# A nanobody against a helix and strands of a DUF3037 protein

A glutamate projecting from a helix marked the site studied here, flanked by a second glutamate and a patch of leucine and alanine. The target was a DUF3037 domain-containing protein from Actinomycetes, possibly one domain of a longer chain, and the binder was a nanobody (VHH). Both the structures and the effects on binding came from computer modelling, not from measurement.

Target sequence: MTRDVYEYAVIRVVPKVERGELINAGVLLYCQPRDYLCARVGLDPVRLRALDPHADVDAVCRALEAYELACGERSGPLAGEPLGGRFRWLTAPRSTIVQTGPVHAGLTTDPDTELARLFDKLVRV

Starting nanobody: QVQLVESGGGLVQPGGSLRLSCAASGFTFSLFIMNWYRQVPGQGLEWVTSIGRYGTTMYADSVKGRFTVSRDNPKSTVSLQMNSLKPEDTGVYYCMALLRSDTKTKHWGQGTQVTVSS

Residues are numbered sequentially along each chain, not by an antibody scheme. In the starting model, the nanobody's CDR2 loop met that central glutamate, Glu65, while CDR1 touched the target's Leu69 and CDR3 reached its Glu68 and Asp112. Each mutant was made from the best design so far and compared with it.

## 1. G52E and T103A

Gly52 in CDR2 only grazed the target's Glu65 and Leu69, while Thr103 in CDR3 packed against and hydrogen-bonded to its Asp112. Together, G52E and T103A were expected to hurt binding badly and were dropped. The model could not place the mutant with confidence. Crowding and charge repulsion near Glu65 were plausible causes, as was the missing threonine hydroxyl, but the pair could not separate them.

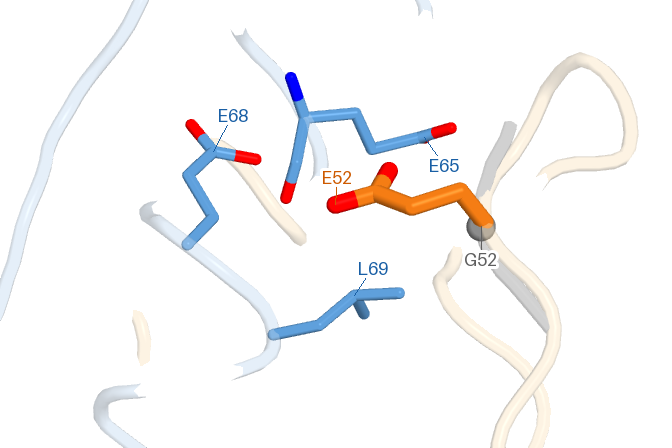
G52E overlaid on the earlier design's pose near Glu65, Glu68 and Leu69, with the old side chain gray, the new one orange and target residues blue. Each close-up shows one of several predicted models, with close polar atoms joined by dashes; the description keeps to bonds found in a majority of the models.

## 2. R53D and G55L

In CDR2, Arg53 formed salt bridges with the target's Glu65 and Glu68 and a backbone hydrogen bond to Glu65, which Gly55 scarcely reached. R53D with G55L was expected to help, and this mutant became the best design so far.

Asp53 kept only the backbone bond, and Leu55 made little contact. The pose shifted, however, and the nanobody's Arg100 now formed a salt bridge with Glu68. In the framework, Leu45 gained a backbone hydrogen bond to the target's Ser75 and Glu46 packed on its Gly76, while Trp47 left its Glu73. The new seating may have outweighed the lost salt bridges, though neither mutation could be credited alone.

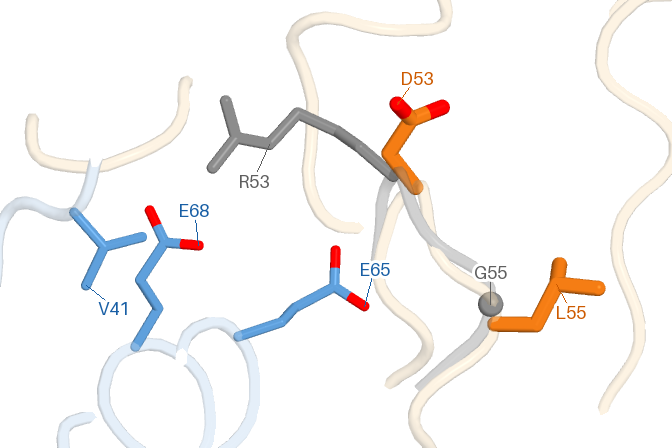
R53D and G55L beside the target's Val41, Glu65 and Glu68.

## 3. T56N

Thr56 in CDR2 hydrogen-bonded to the backbone of the target's Arg62, bonded to Glu65 through both backbone and side chain, and packed on Glu65, Ala66 and Leu69. T56N was expected to hurt severely and was rejected. No reliable pose emerged. Asparagine can also form hydrogen bonds, but its longer, flat amide probably could not match threonine's compact pairing of hydroxyl and methyl groups.

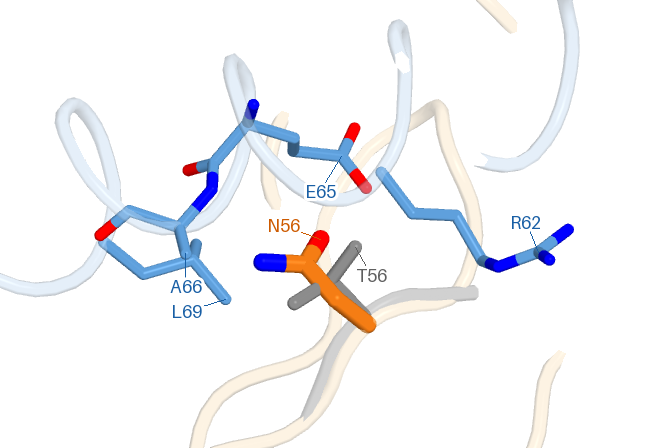
T56N overlaid on the earlier pose, with the target's Arg62, Glu65, Ala66 and Leu69.

## 4. S50F

Ser50 in CDR2 lay at the edge of contact with the target's Leu69. Replacing it with phenylalanine was expected to hurt greatly, so serine stayed. The mutant's placement was uncertain. Although an aromatic ring suits leucine chemically, there was probably too little room for one here.

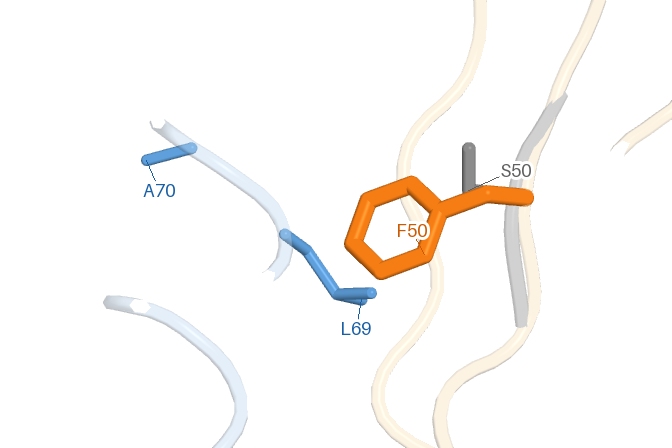
S50F laid onto the earlier pose near the target's Leu69 and Ala70.

## 5. L55N

The nanobody's Leu55 merely brushed the target's Glu65. L55N was expected to hurt, and leucine was retained. Asn55 was just as peripheral, but the framework's Glu46 no longer packed on the target's Gly76. Local contacts did not explain the result; an indirect effect on how the loop sat was possible.

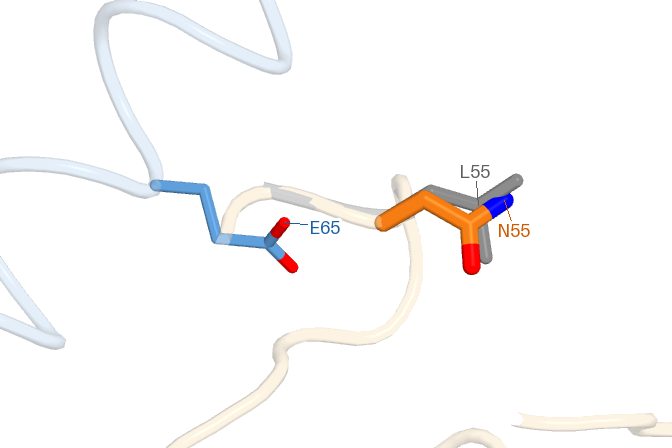
L55N next to the target's Glu65.

## 6. Y54W

Tyr54 in CDR2 packed on the target's Cys61, Arg62 and Glu65 and made a backbone hydrogen bond to Glu65. Tryptophan in its place was expected to hurt by a wide margin and was not kept. The model found no convincing arrangement, perhaps because the larger indole did not fit where a single ring had lain against the helix.

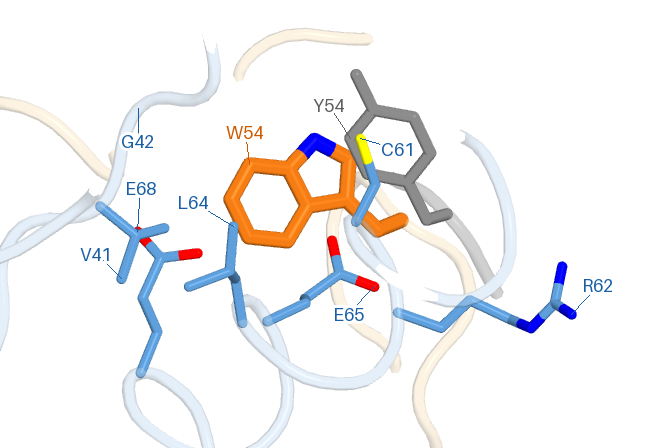
Y54W overlaid on the earlier pose, among target residues including Val41, Cys61, Arg62 and Glu65.

## 7. Y54F

Y54F removed only the hydroxyl from the same nanobody ring, which lay against the target's Cys61, Arg62 and Glu65. This was expected to hurt considerably, and tyrosine remained.

Phe54 kept the Cys61 and Glu65 contacts but lost Arg62. Farther away, the framework's Tyr37, Leu45 and Glu46 lost their contacts with the target's Glu73, Ser75 and Gly76, respectively. So small a change may have acted by altering the seating of the whole nanobody.

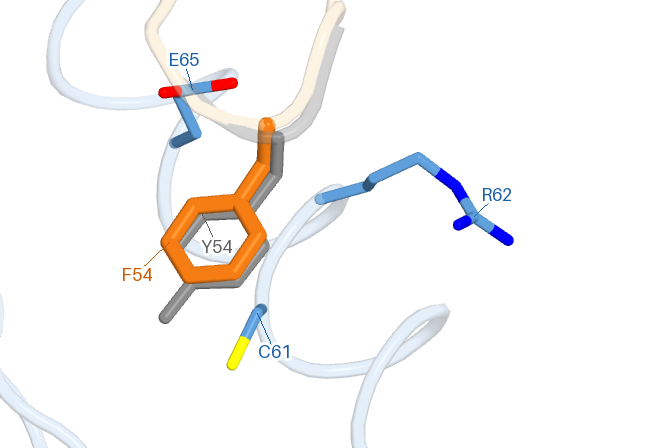
Y54F against the target's Cys61, Arg62 and Glu65.

## 8. I33P and L55I

Ile33 in CDR1 packed on the target's Leu69, and Leu55 in CDR2 skimmed its Glu65. The combination of I33P and L55I was expected to hurt heavily and was discarded. It gave no trustworthy pose. Proline may have distorted the backbone and removed hydrophobic cover from Leu69, but the branched isoleucine at position 55 could also have contributed.

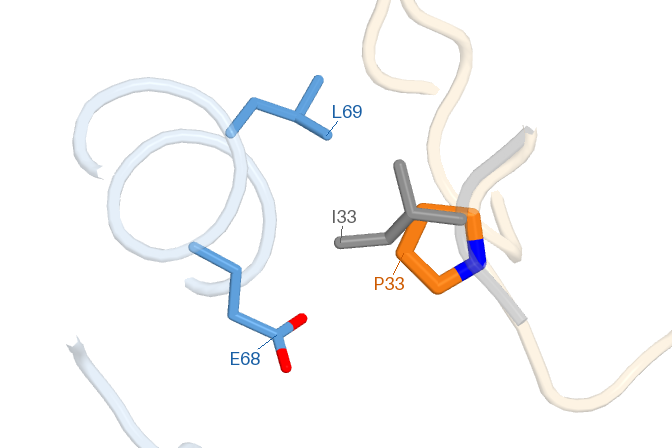
I33P superimposed on the earlier pose beside the target's Glu68 and Leu69.

## 9. M58V

Met58 in CDR2 lay across the target's Leu69 and Ala70. Shortening it to valine was expected to hurt, so methionine was kept. Val58 still touched Leu69 but not Ala70, and the framework's Glu46 lost the target's Gly76. Methionine's length and flexibility probably let it cover more of this nonpolar patch.

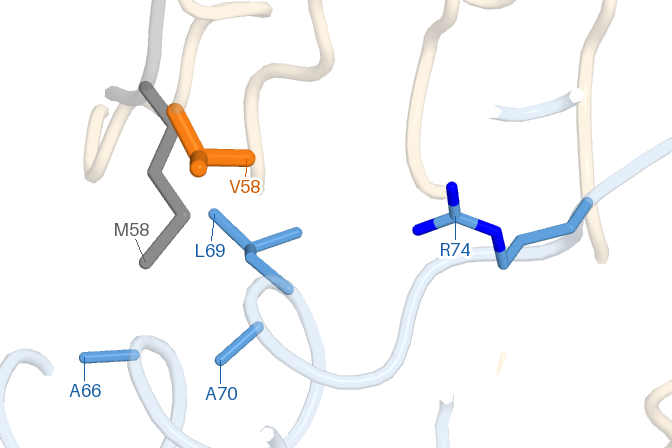
M58V with the target's Ala66, Leu69, Ala70 and Arg74.

## 10. I33E and G52L

These mutations replaced the nanobody's Ile33, which packed on the target's Leu69, and Gly52, which lay just off Glu65 and Leu69. The pair was expected to hurt sharply and went no further. No dependable complex was predicted. A carboxylate beside Leu69 and the acidic Glu68, or added bulk at position 52, could each have been responsible.

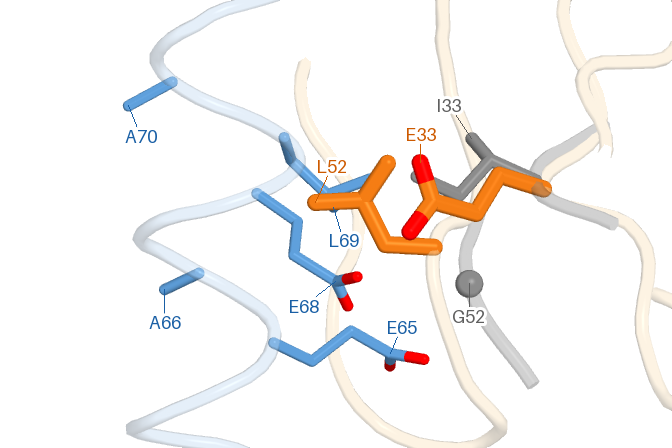
I33E and G52L overlaid on the earlier pose, facing the target's Glu65, Ala66, Glu68, Leu69 and Ala70.

## 11. D102T

Asp102 in CDR3 sat close to the target's Asp112, bringing like charges together. D102T was expected to help and was carried forward in the best design so far.

Thr102 hydrogen-bonded to Asp112. The nanobody's Lys104 also gained a salt bridge with the target's Asp110, while its Thr103 and Ser50 packed on the target's Tyr36 and Leu69, respectively. Exchanging repulsion for a neutral hydrogen-bond donor probably let CDR3 settle against this acidic region.

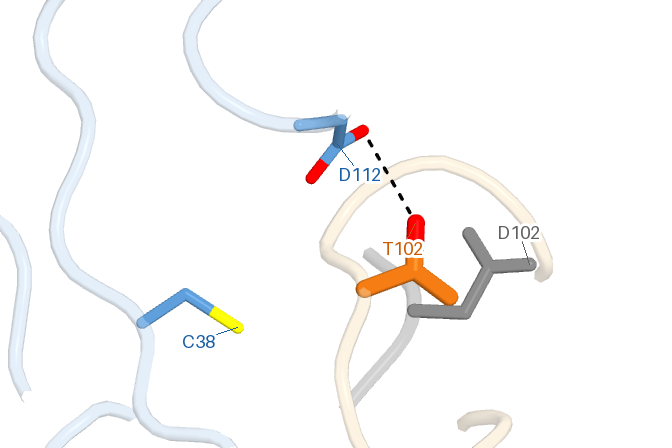
D102T near the target's Cys38 and Asp112.

## 12. Y54F with Thr102 present

The nanobody's Tyr54 still contacted the target's Cys61, Arg62 and Glu65 when Y54F was tried in the updated design. This time it was expected to make little difference, and tyrosine was left in place.

Phe54 again lost Arg62, but no losses elsewhere accompanied it. Better anchoring by CDR3 may have made the hydroxyl dispensable. The contrast with mutant 7 showed that a mutation's predicted cost could depend on the surrounding design.

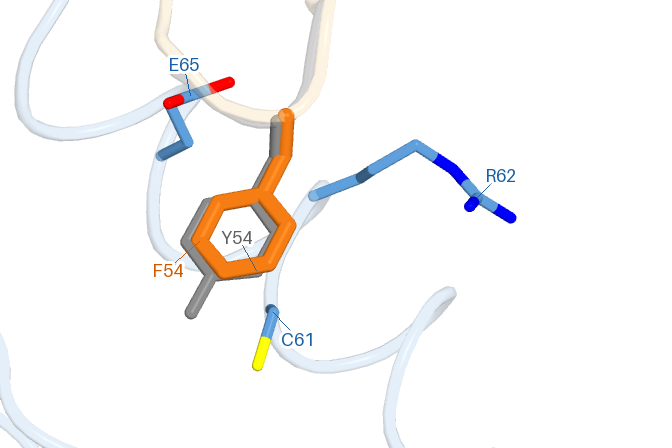
Y54F in the Thr102 design, with the target's Cys61, Arg62 and Glu65.

## 13. G52L

Gly52 of the nanobody, only marginally in touch with the target's Glu65 and Leu69, was now changed to leucine alone. The mutation was expected to hurt drastically and was rejected. The pose was again unresolved, this time without any change at position 33. The glycine's sparse contacts probably concealed a tight space.

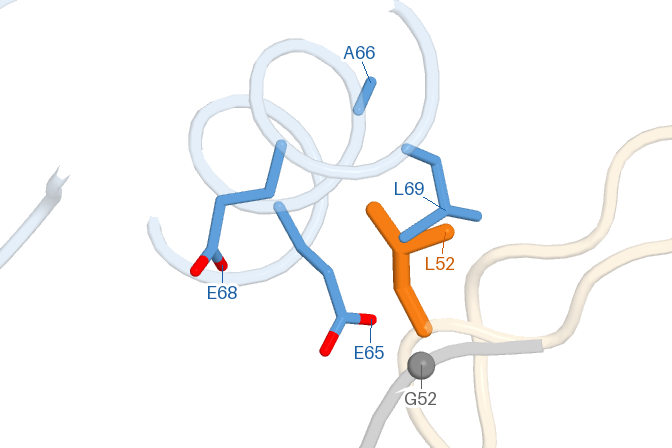
G52L laid onto the earlier pose near the target's Glu65, Ala66, Glu68 and Leu69.

## 14. D53Y

Asp53 in CDR2 engaged the target's Glu65 through a backbone hydrogen bond. D53Y was expected neither to help nor to hurt appreciably, and aspartate stayed. Tyr53 made the same bond, which suggested that the main chain did the work here and that a negative charge was unnecessary.

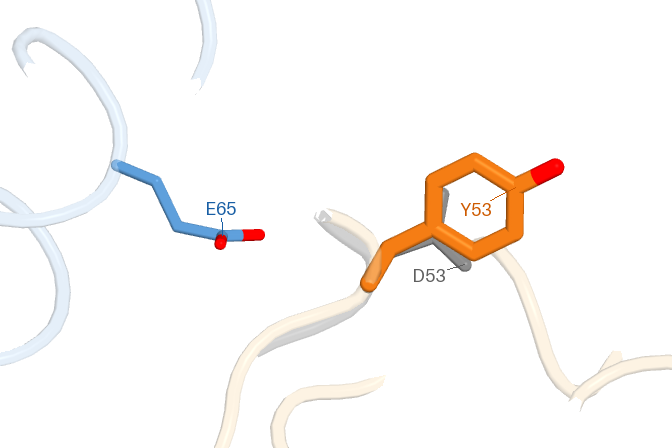
D53Y beside the target's Glu65.

## 15. G52A

G52A added just a methyl group where the nanobody's Gly52 passed the target's Glu65 and Leu69. It was expected to hurt profoundly, and glycine was retained. As with every other replacement here, the model could not settle on a pose. Either there was no room for a side chain, or the loop needed a backbone conformation that glycine adopts most easily.

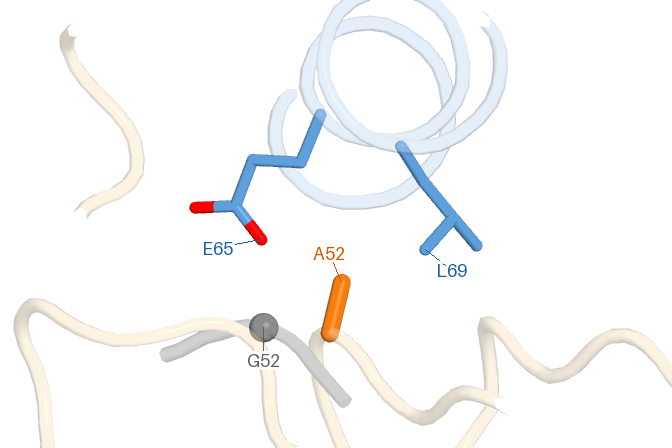
G52A close to the target's Glu65 and Leu69.

## 16. S101F

Ser101 in CDR3 packed on Arg40, in a strand of the target. Phenylalanine here was expected to help, making this mutant the best design so far.

Phe101 touched both Arg40 and the helix residue Glu68. The nanobody's Arg100 also gained packing on Glu68, although its Ser50 lost Leu69. The ring probably spanned the gap between strand and helix, resting on the nonpolar stems of the charged side chains.

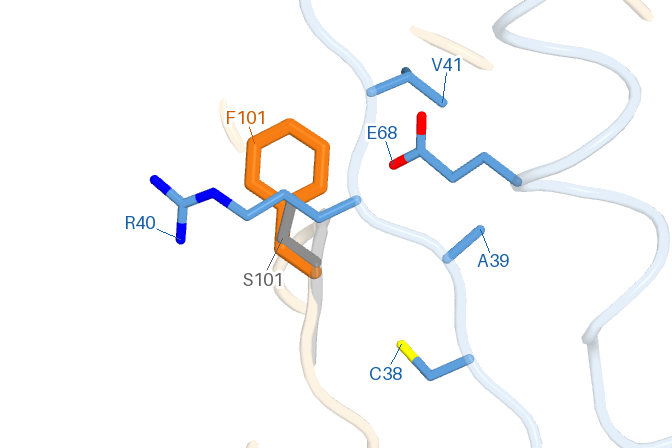
S101F among the target's Cys38, Ala39, Arg40, Val41 and Glu68.

## 17. D53E and F101N

The nanobody's Asp53 made its backbone bond to the target's Glu65, and Phe101 lay against Arg40 and Glu68. D53E together with F101N was expected to hurt, and neither was adopted.

Glu53 preserved the backbone bond. Asn101 touched only Arg40, and the nanobody's Arg100 lost its packing on Glu68. These changes pointed to the missing ring as the likelier cause, although a longer acid at position 53 might also have been unfavorable.

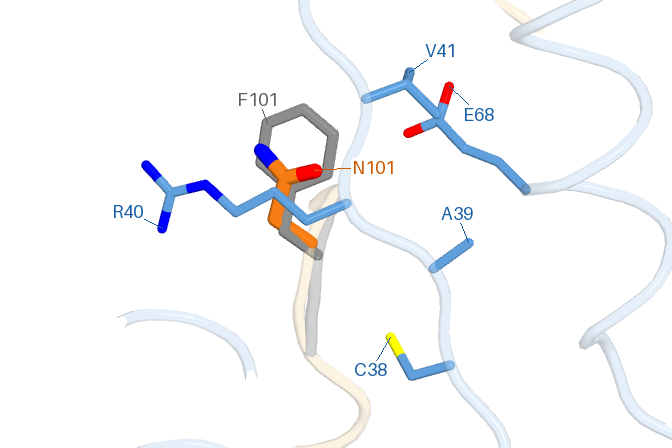
F101N with the target's Cys38, Ala39, Arg40, Val41 and Glu68.

## 18. F101P and T102R

In CDR3, Phe101 packed on the target's Arg40 and Glu68, and Thr102 hydrogen-bonded to its Asp112. F101P with T102R was expected to hurt substantially, so both original residues stayed.

Pro101 reached only Arg40. Arg102 did not pair with Asp112; it packed on the target's Ala116 and Arg40, close to the latter's positive charge. The nanobody's Arg100 gained a salt bridge with Glu65, but it and Ile33 lost packing on Glu68, and Thr103 left the target's Tyr36. Lost packing and new repulsion probably both contributed.

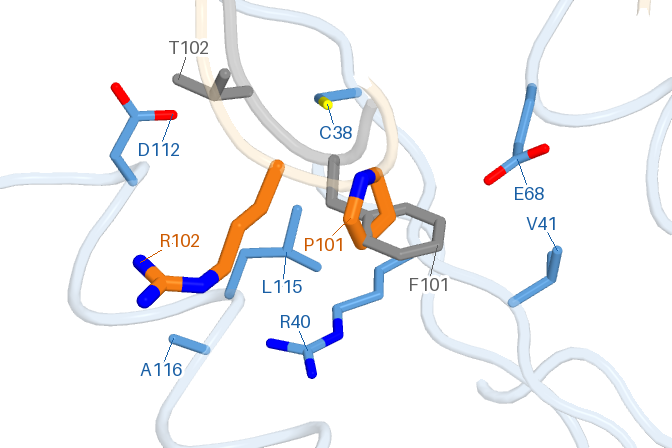
F101P and T102R among target residues including Arg40, Glu68, Asp112 and Ala116.

## The resulting design

Mutant 16 was the best overall, carrying R53D, G55L, S101F and D102T. Its interface was modelled with confidence, and its predicted binding was far better than that of the starting nanobody.

Final sequence: QVQLVESGGGLVQPGGSLRLSCAASGFTFSLFIMNWYRQVPGQGLEWVTSIGDYLTTMYADSVKGRFTVSRDNPKSTVSLQMNSLKPEDTGVYYCMALLRFTTKTKHWGQGTQVTVSS

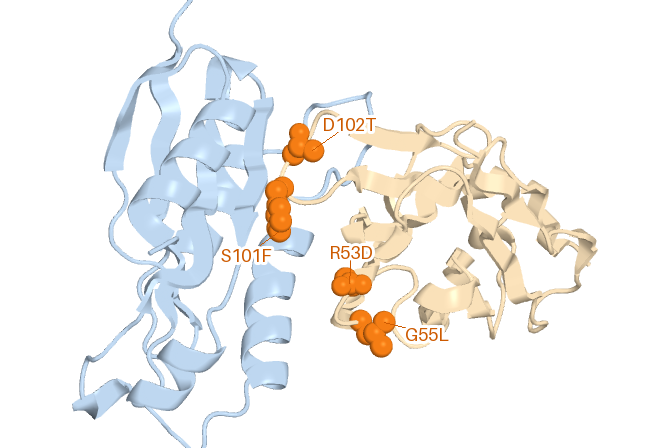
The whole final complex, with the target pale blue, the nanobody pale orange and the side chains that differ from the start as orange spheres.

## What this target wants from a binder

The predictions favored a close fit of CDR2 to the helix around the target's Glu65. That meant glycine at nanobody position 52, threonine at 56 and a single aromatic ring at 54, with tyrosine the safer choice. Position 53 bonded through its backbone and accepted aspartate or tyrosine, while leucine did better than asparagine at 55. The nanobody's Ile33 and long, flexible Met58 covered the nonpolar patch around the target's Leu69.

In CDR3, the predictions favored phenylalanine at 101, between the target's Arg40 and Glu68, and a small neutral hydrogen-bond donor at 102, facing its Asp112. The nanobody's Arg100, Lys104 and Lys106 formed modelled salt bridges with the target's Glu68, Asp110 and Glu73, respectively, though none was tested by mutation.

The predictions argued against any side chain at nanobody position 52, a ring at 50, tryptophan at 54, asparagine at 56, a shorter residue at 58 and an acid at 102. Proline or glutamate at 33, asparagine or proline at 101 and arginine at 102 also looked unfavorable, but were tried only alongside other mutations.